# A helical minibinder against a putative HNHc nuclease

The target, a putative HNHc nuclease from Leuconostoc, possibly one domain of it: KQRRFAFALLNDIWLSQVGGAWLETVESTRRNFYGMYEYYHGLDFGEFSLSAVKGNKSDTNEFINMLLDYAALHDIALSVKPLNELEPQEIAHWEYRCLMEKMCVVCGKKPSDLHHLDTIGSGRNRQHTNHLGHRAVQLCREHHNLAHSLGIETFMQRFKINGIKIDEKIALVHGLNIK

The starting binder, 77 residues long: MTKEERIKQLKEELMELKVMYDSVQSKLLYMPKTIKKDHPNYEEKTKIVNGLFEALHIIGREAKEKNDEKERLEREL

The site combines the target's helical Asn32, Met36 and Tyr39 with loop residues such as Trp22, Glu24 and Phe45, and extends to Gln17 and His74. The binder engages it mainly through two helices. All structures here, and every gain, loss or tie, are computed rather than measured.

## Step 1: L56W

L56W, in the binder's second helix, comes out ahead of the starting design in the prediction. Leucine only grazes the target's Asn32, whereas tryptophan lies against Gln17, Thr29, Asn32 and Phe33, with a backbone hydrogen bond to Gln17. The broad indole probably covers surface that leucine cannot reach. This design becomes the current lead.

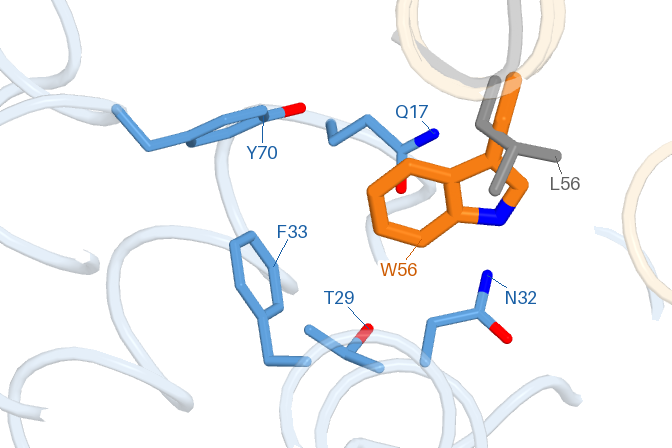
L56W with target Gln17, Thr29, Asn32, Phe33 and Tyr70, showing the old side chain in gray, the new in orange and the target's residues in blue. Dashes in these pictures mark polar contacts in a single prediction; the text follows the consensus of the predictions, so the two can differ.

## Step 2: L14A + E54M

L14A + E54M falls far behind the current lead in the prediction. In the lead, first-helix Leu14 rests against the target's Trp22 and makes a backbone hydrogen bond to it, while second-helix Glu54 skims the target's His74. The variant has no reliably modelled binding arrangement, so its contacts cannot be read. Lost nonpolar bulk at 14 or lost charge at 54 could be responsible, and both substitutions are dropped.

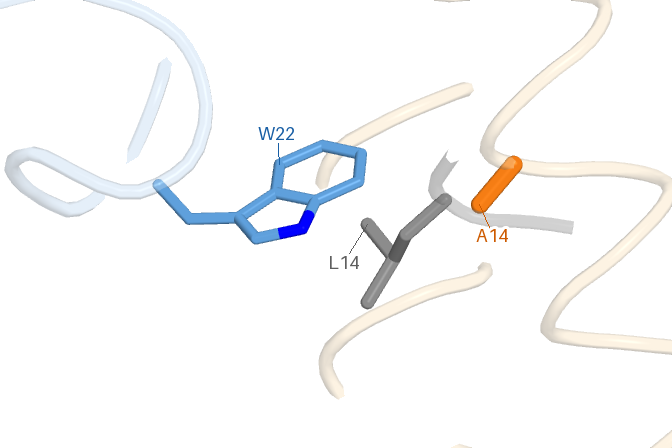
L14A beside target Trp22.

## Step 3: L28E

L28E, in the first helix, leaves the prediction about level. Leucine only brushes the target's Asn32, and glutamate finds no lasting partner, suggesting a peripheral position. The current lead stands.

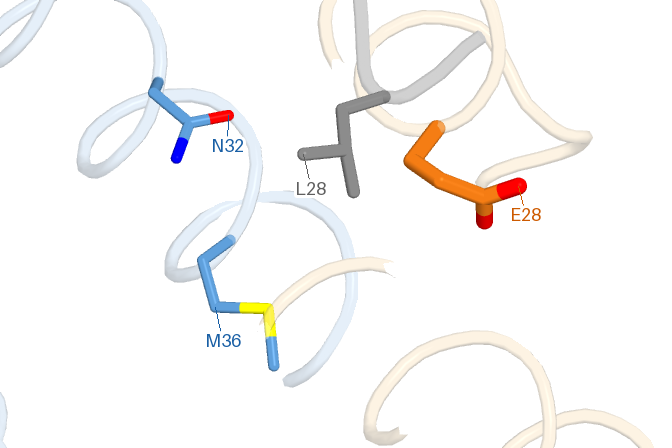
L28E near target Asn32 and Met36.

## Step 4: P32L + Y42R

P32L + Y42R is computed to be favorable. Late in the first helix, proline hardly reaches the target's Tyr39, but leucine nestles against Gly35, Met36, Tyr39 and Phe45, a largely nonpolar patch. In the second helix, Arg42 keeps tyrosine's packing on target Tyr39 and adds a hydrogen bond to its backbone. Either substitution could supply the gain, and both join Trp56 in the current lead.

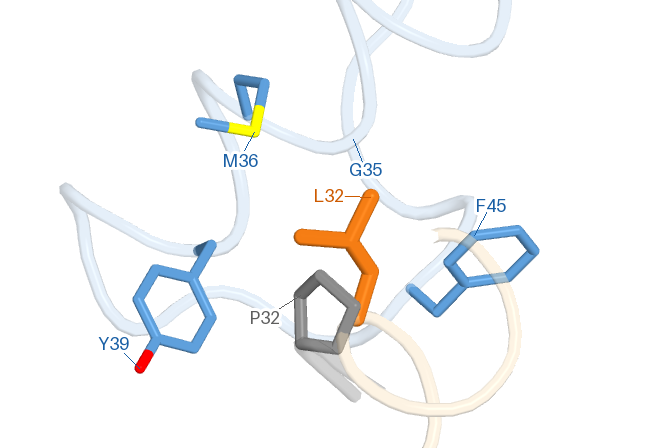
P32L among target Gly35, Met36, Tyr39 and Phe45.

## Step 5: F53L + E54D

The second-helix pair F53L + E54D is computed to be neutral. Leucine meets the same target residues as phenylalanine, Phe33, Met36 and Tyr70, adding a backbone hydrogen bond to Tyr70. Aspartate preserves the hydrogen bond that Glu54 now makes to target His74. Each retains its predecessor's basic chemistry, which may explain the tie; neither is kept.

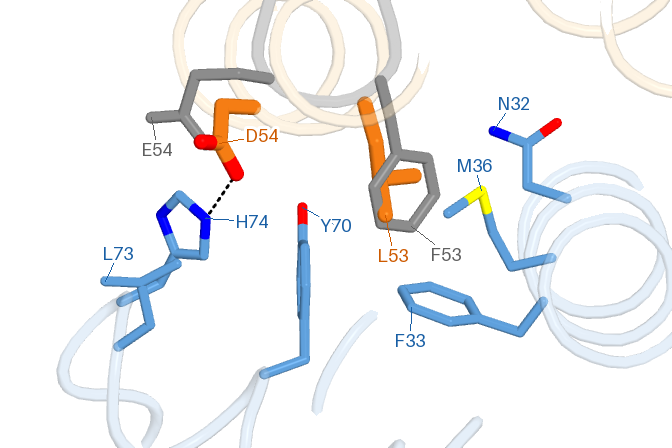
F53L + E54D with target Asn32, Phe33, Met36, Tyr70, Leu73 and His74.

## Step 6: Q25E

With Q25E, in the first helix, the prediction scarcely moves. Glutamine hydrogen-bonds to the target's Asn32; glutamate does likewise, packs against it and also bonds to Ser28. The extra contacts bring no evident benefit, and glutamine stays.

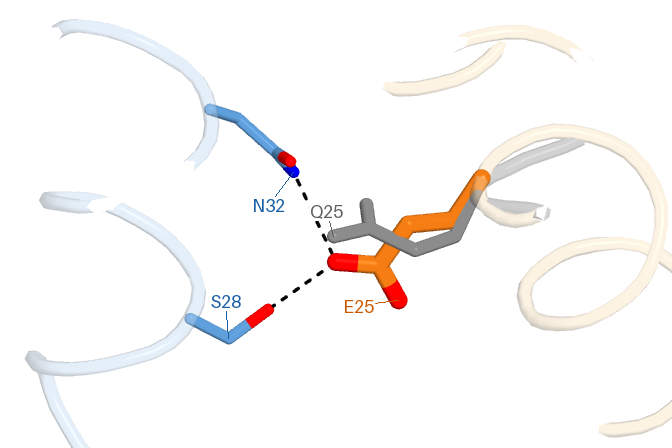
Q25E facing target Ser28 and Asn32.

## Step 7: I35T + N67Y

I35T + N67Y comes out even with the current lead. In the binder's connecting loop, threonine touches target Tyr39 as isoleucine does. Second-helix Tyr67 extends asparagine's contact with target Ala21 to Gly20, while the binder's Lys64 loses its packing on target Leu15 and Val18. These shifts may offset each other, and the pair is set aside.

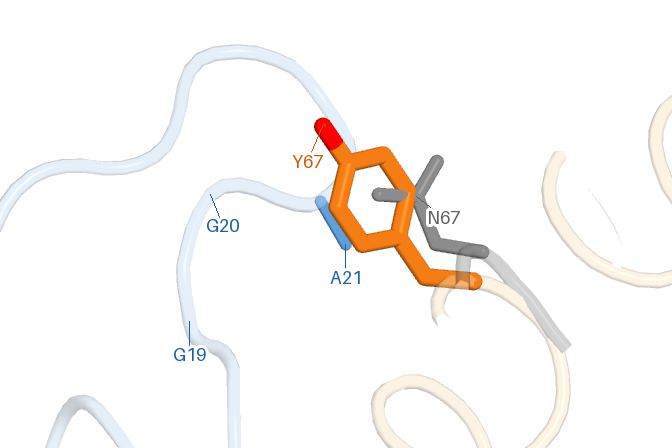
N67Y beside target Gly19, Gly20 and Ala21.

## Step 8: L28F

L28F makes no appreciable computed difference. Phenylalanine settles against the target's Asn32 and Met36, which leucine merely grazes, but the binder's Leu32 loses its own contact with Met36. The ring may simply take over surface already covered. Leu28 remains.

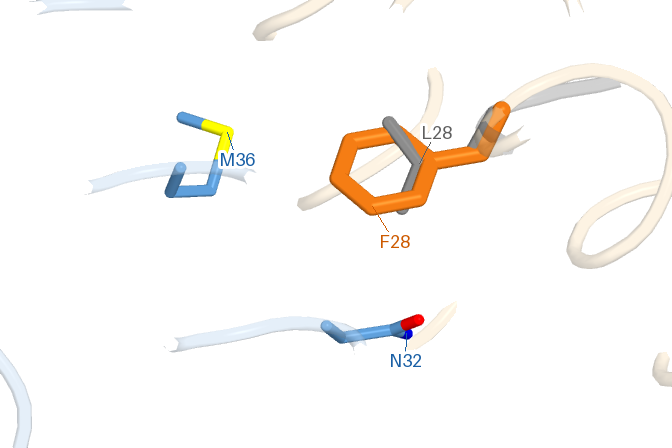
L28F against target Asn32 and Met36.

## Step 9: L14V + K64F

For L14V + K64F, the prediction is a tie. Val14 still packs on target Trp22, though without the backbone hydrogen bond. In the second helix, lysine lies along the target from Leu15 to Val18, whereas phenylalanine covers Gln17 to Gly19. The binder's Lys18 also loses its salt bridge to target Glu24, which the binder's Tyr21 now hydrogen-bonds. This end of the interface appears able to rearrange, and the lead is unchanged.

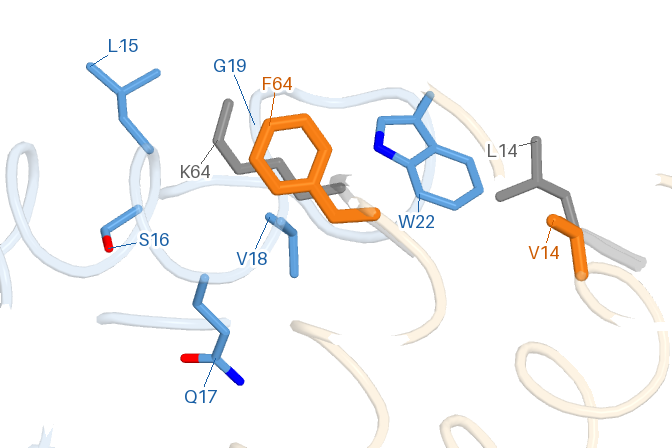
L14V + K64F with target Leu15, Ser16, Gln17, Val18, Gly19 and Trp22.

## Step 10: K18A + L28V

K18A + L28V, both in the first helix, is computed to be unfavorable. Lysine lays its aliphatic stem on the target's Trp22 and pairs its charge with Glu24; alanine does neither and only skims Leu23. The binder's Leu17 also loses contact with Trp22, and Val28 gives up leucine's faint hold on the target. Since position 28 tolerates both glutamate and phenylalanine, K18A is the likelier cause, although it is not tested alone. Both are discarded.

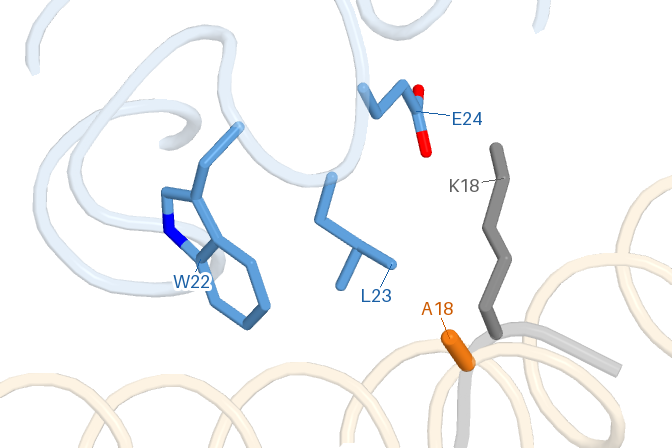
K18A near target Trp22, Leu23 and Glu24.

## Step 11: Q25K

Q25K comes out neither ahead nor behind in the prediction. Lysine trades glutamine's hydrogen bond to target Asn32 for a salt bridge with Glu24. The binder's Leu17 and Lys18 lose their packing on target Trp22, while its Tyr21 gains contacts with Leu23 and Glu24, perhaps in compensation. Gln25 is retained.

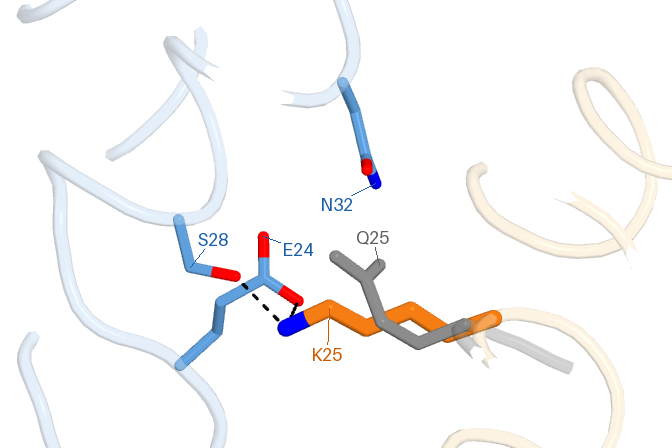
Q25K with target Glu24, Ser28 and Asn32.

## Step 12: T46D

The computed effect of T46D, in the second helix, is negligible. Threonine and aspartate both pack on the target's Tyr39 and hydrogen-bond to it, so either small polar side chain seems adequate. The lead keeps threonine.

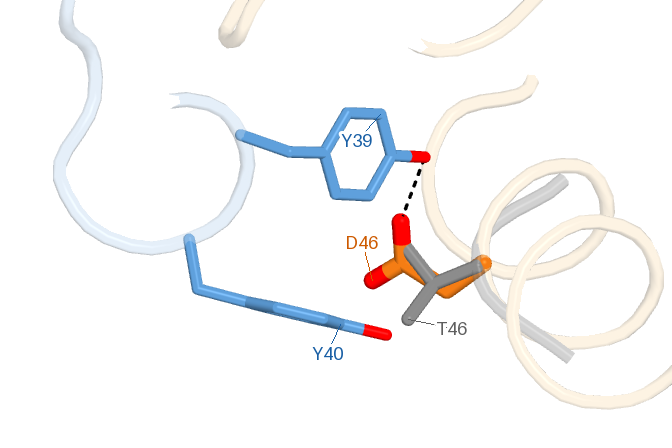
T46D beside target Tyr39 and Tyr40.

## Step 13: K37R

K37R, in the binder's loop, is neutral in the prediction. Both long, positive side chains lie against the target's Gly42, and arginine finds no additional partner. It is not adopted.

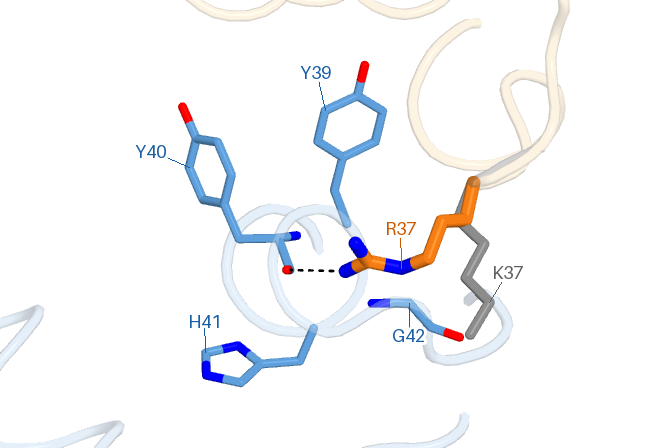
K37R near target Tyr39, Tyr40, His41 and Gly42.

## Step 14: Q25E + L32F

Q25E + L32F is computed to match the current lead. Glu25 preserves the hydrogen bond to target Asn32, and phenylalanine covers the same target patch as leucine: Gly35, Met36, Tyr39 and Phe45. As Q25E alone is neutral, the patch appears to accept either hydrophobic side chain. Neither substitution goes forward.

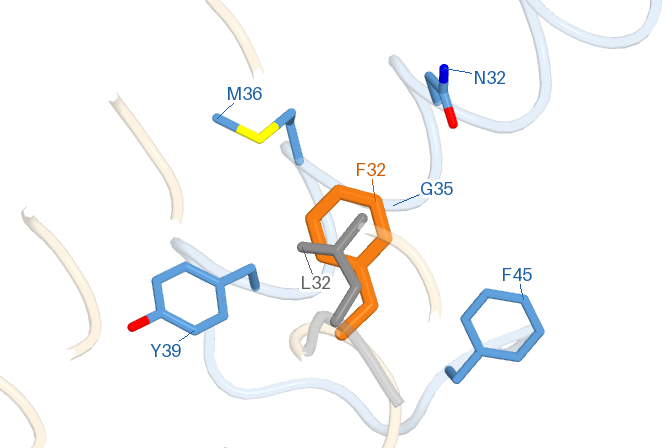
L32F with target Asn32, Gly35, Met36, Tyr39 and Phe45.

## Step 15: K33R

At the end of the first helix, K33R yields essentially the same prediction. Arginine, like lysine, rests on the target's Phe45 and forms no salt bridge with the target. Lysine stays.

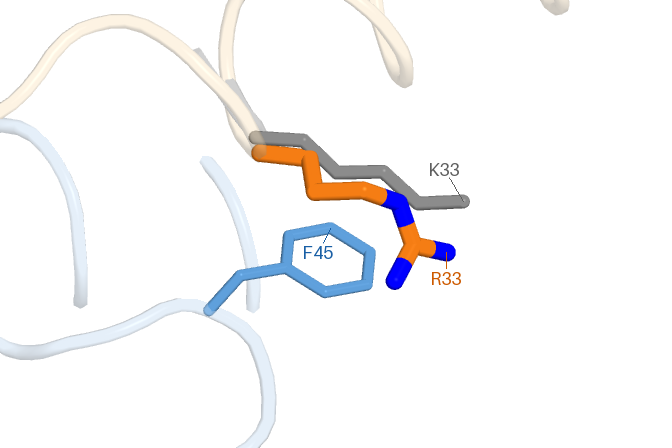
K33R against target Phe45.

## Step 16: K33A

K33A also comes out level in the prediction. Even alanine reaches the target's Phe45, suggesting that neither length nor positive charge matters much here. The lead is again unchanged.

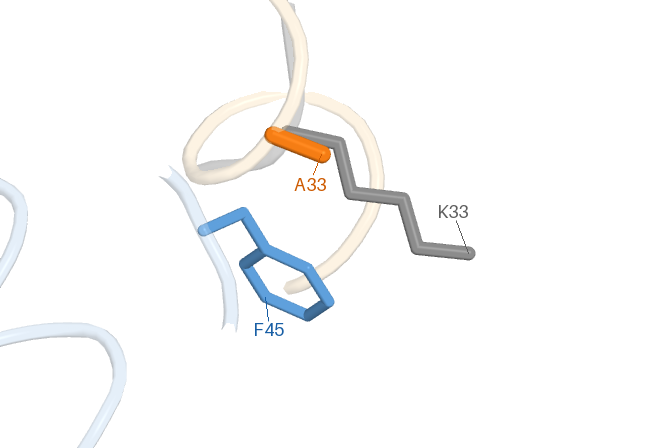
K33A against target Phe45.

## The final design

The best design carries P32L + Y42R + L56W and comes out far ahead of the start, with a confidently predicted interface.

Its sequence: MTKEERIKQLKEELMELKVMYDSVQSKLLYMLKTIKKDHPNREEKTKIVNGLFEAWHIIGREAKEKNDEKERLEREL

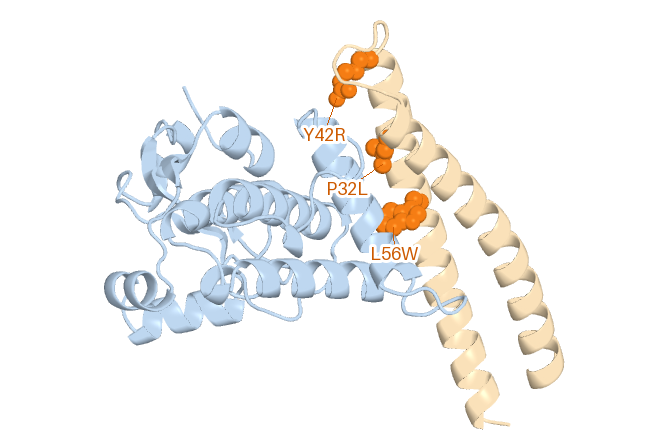
The final complex, with the target in pale blue, the binder in pale orange and the side chains that differ from the start as orange spheres.

## What this target wants

The predictions favor a large aromatic side chain at binder position 56, spanning the target's Gln17, Thr29, Asn32 and Phe33. They also favor, as a pair, leucine or phenylalanine at 32 against the target's Met36, Tyr39 and Phe45, and arginine at 42 bonding to the backbone of Tyr39. A hydrophobic residue at 53 suits the target's Phe33, Met36 and Tyr70, and a small polar one at 46 suits its Tyr39.

Around the target's Trp22 and Glu24, the predictions support keeping nonpolar bulk at binder position 14 and lysine at 18; near its His74, they support an acidic residue at 54. The combinations to avoid are L14A + E54M and K18A + L28V, though neither loss is traced to a single substitution. Binder positions 25, 28, 33 and 37 tolerate the single substitutions tried, and extra contacts there bring no predicted gain.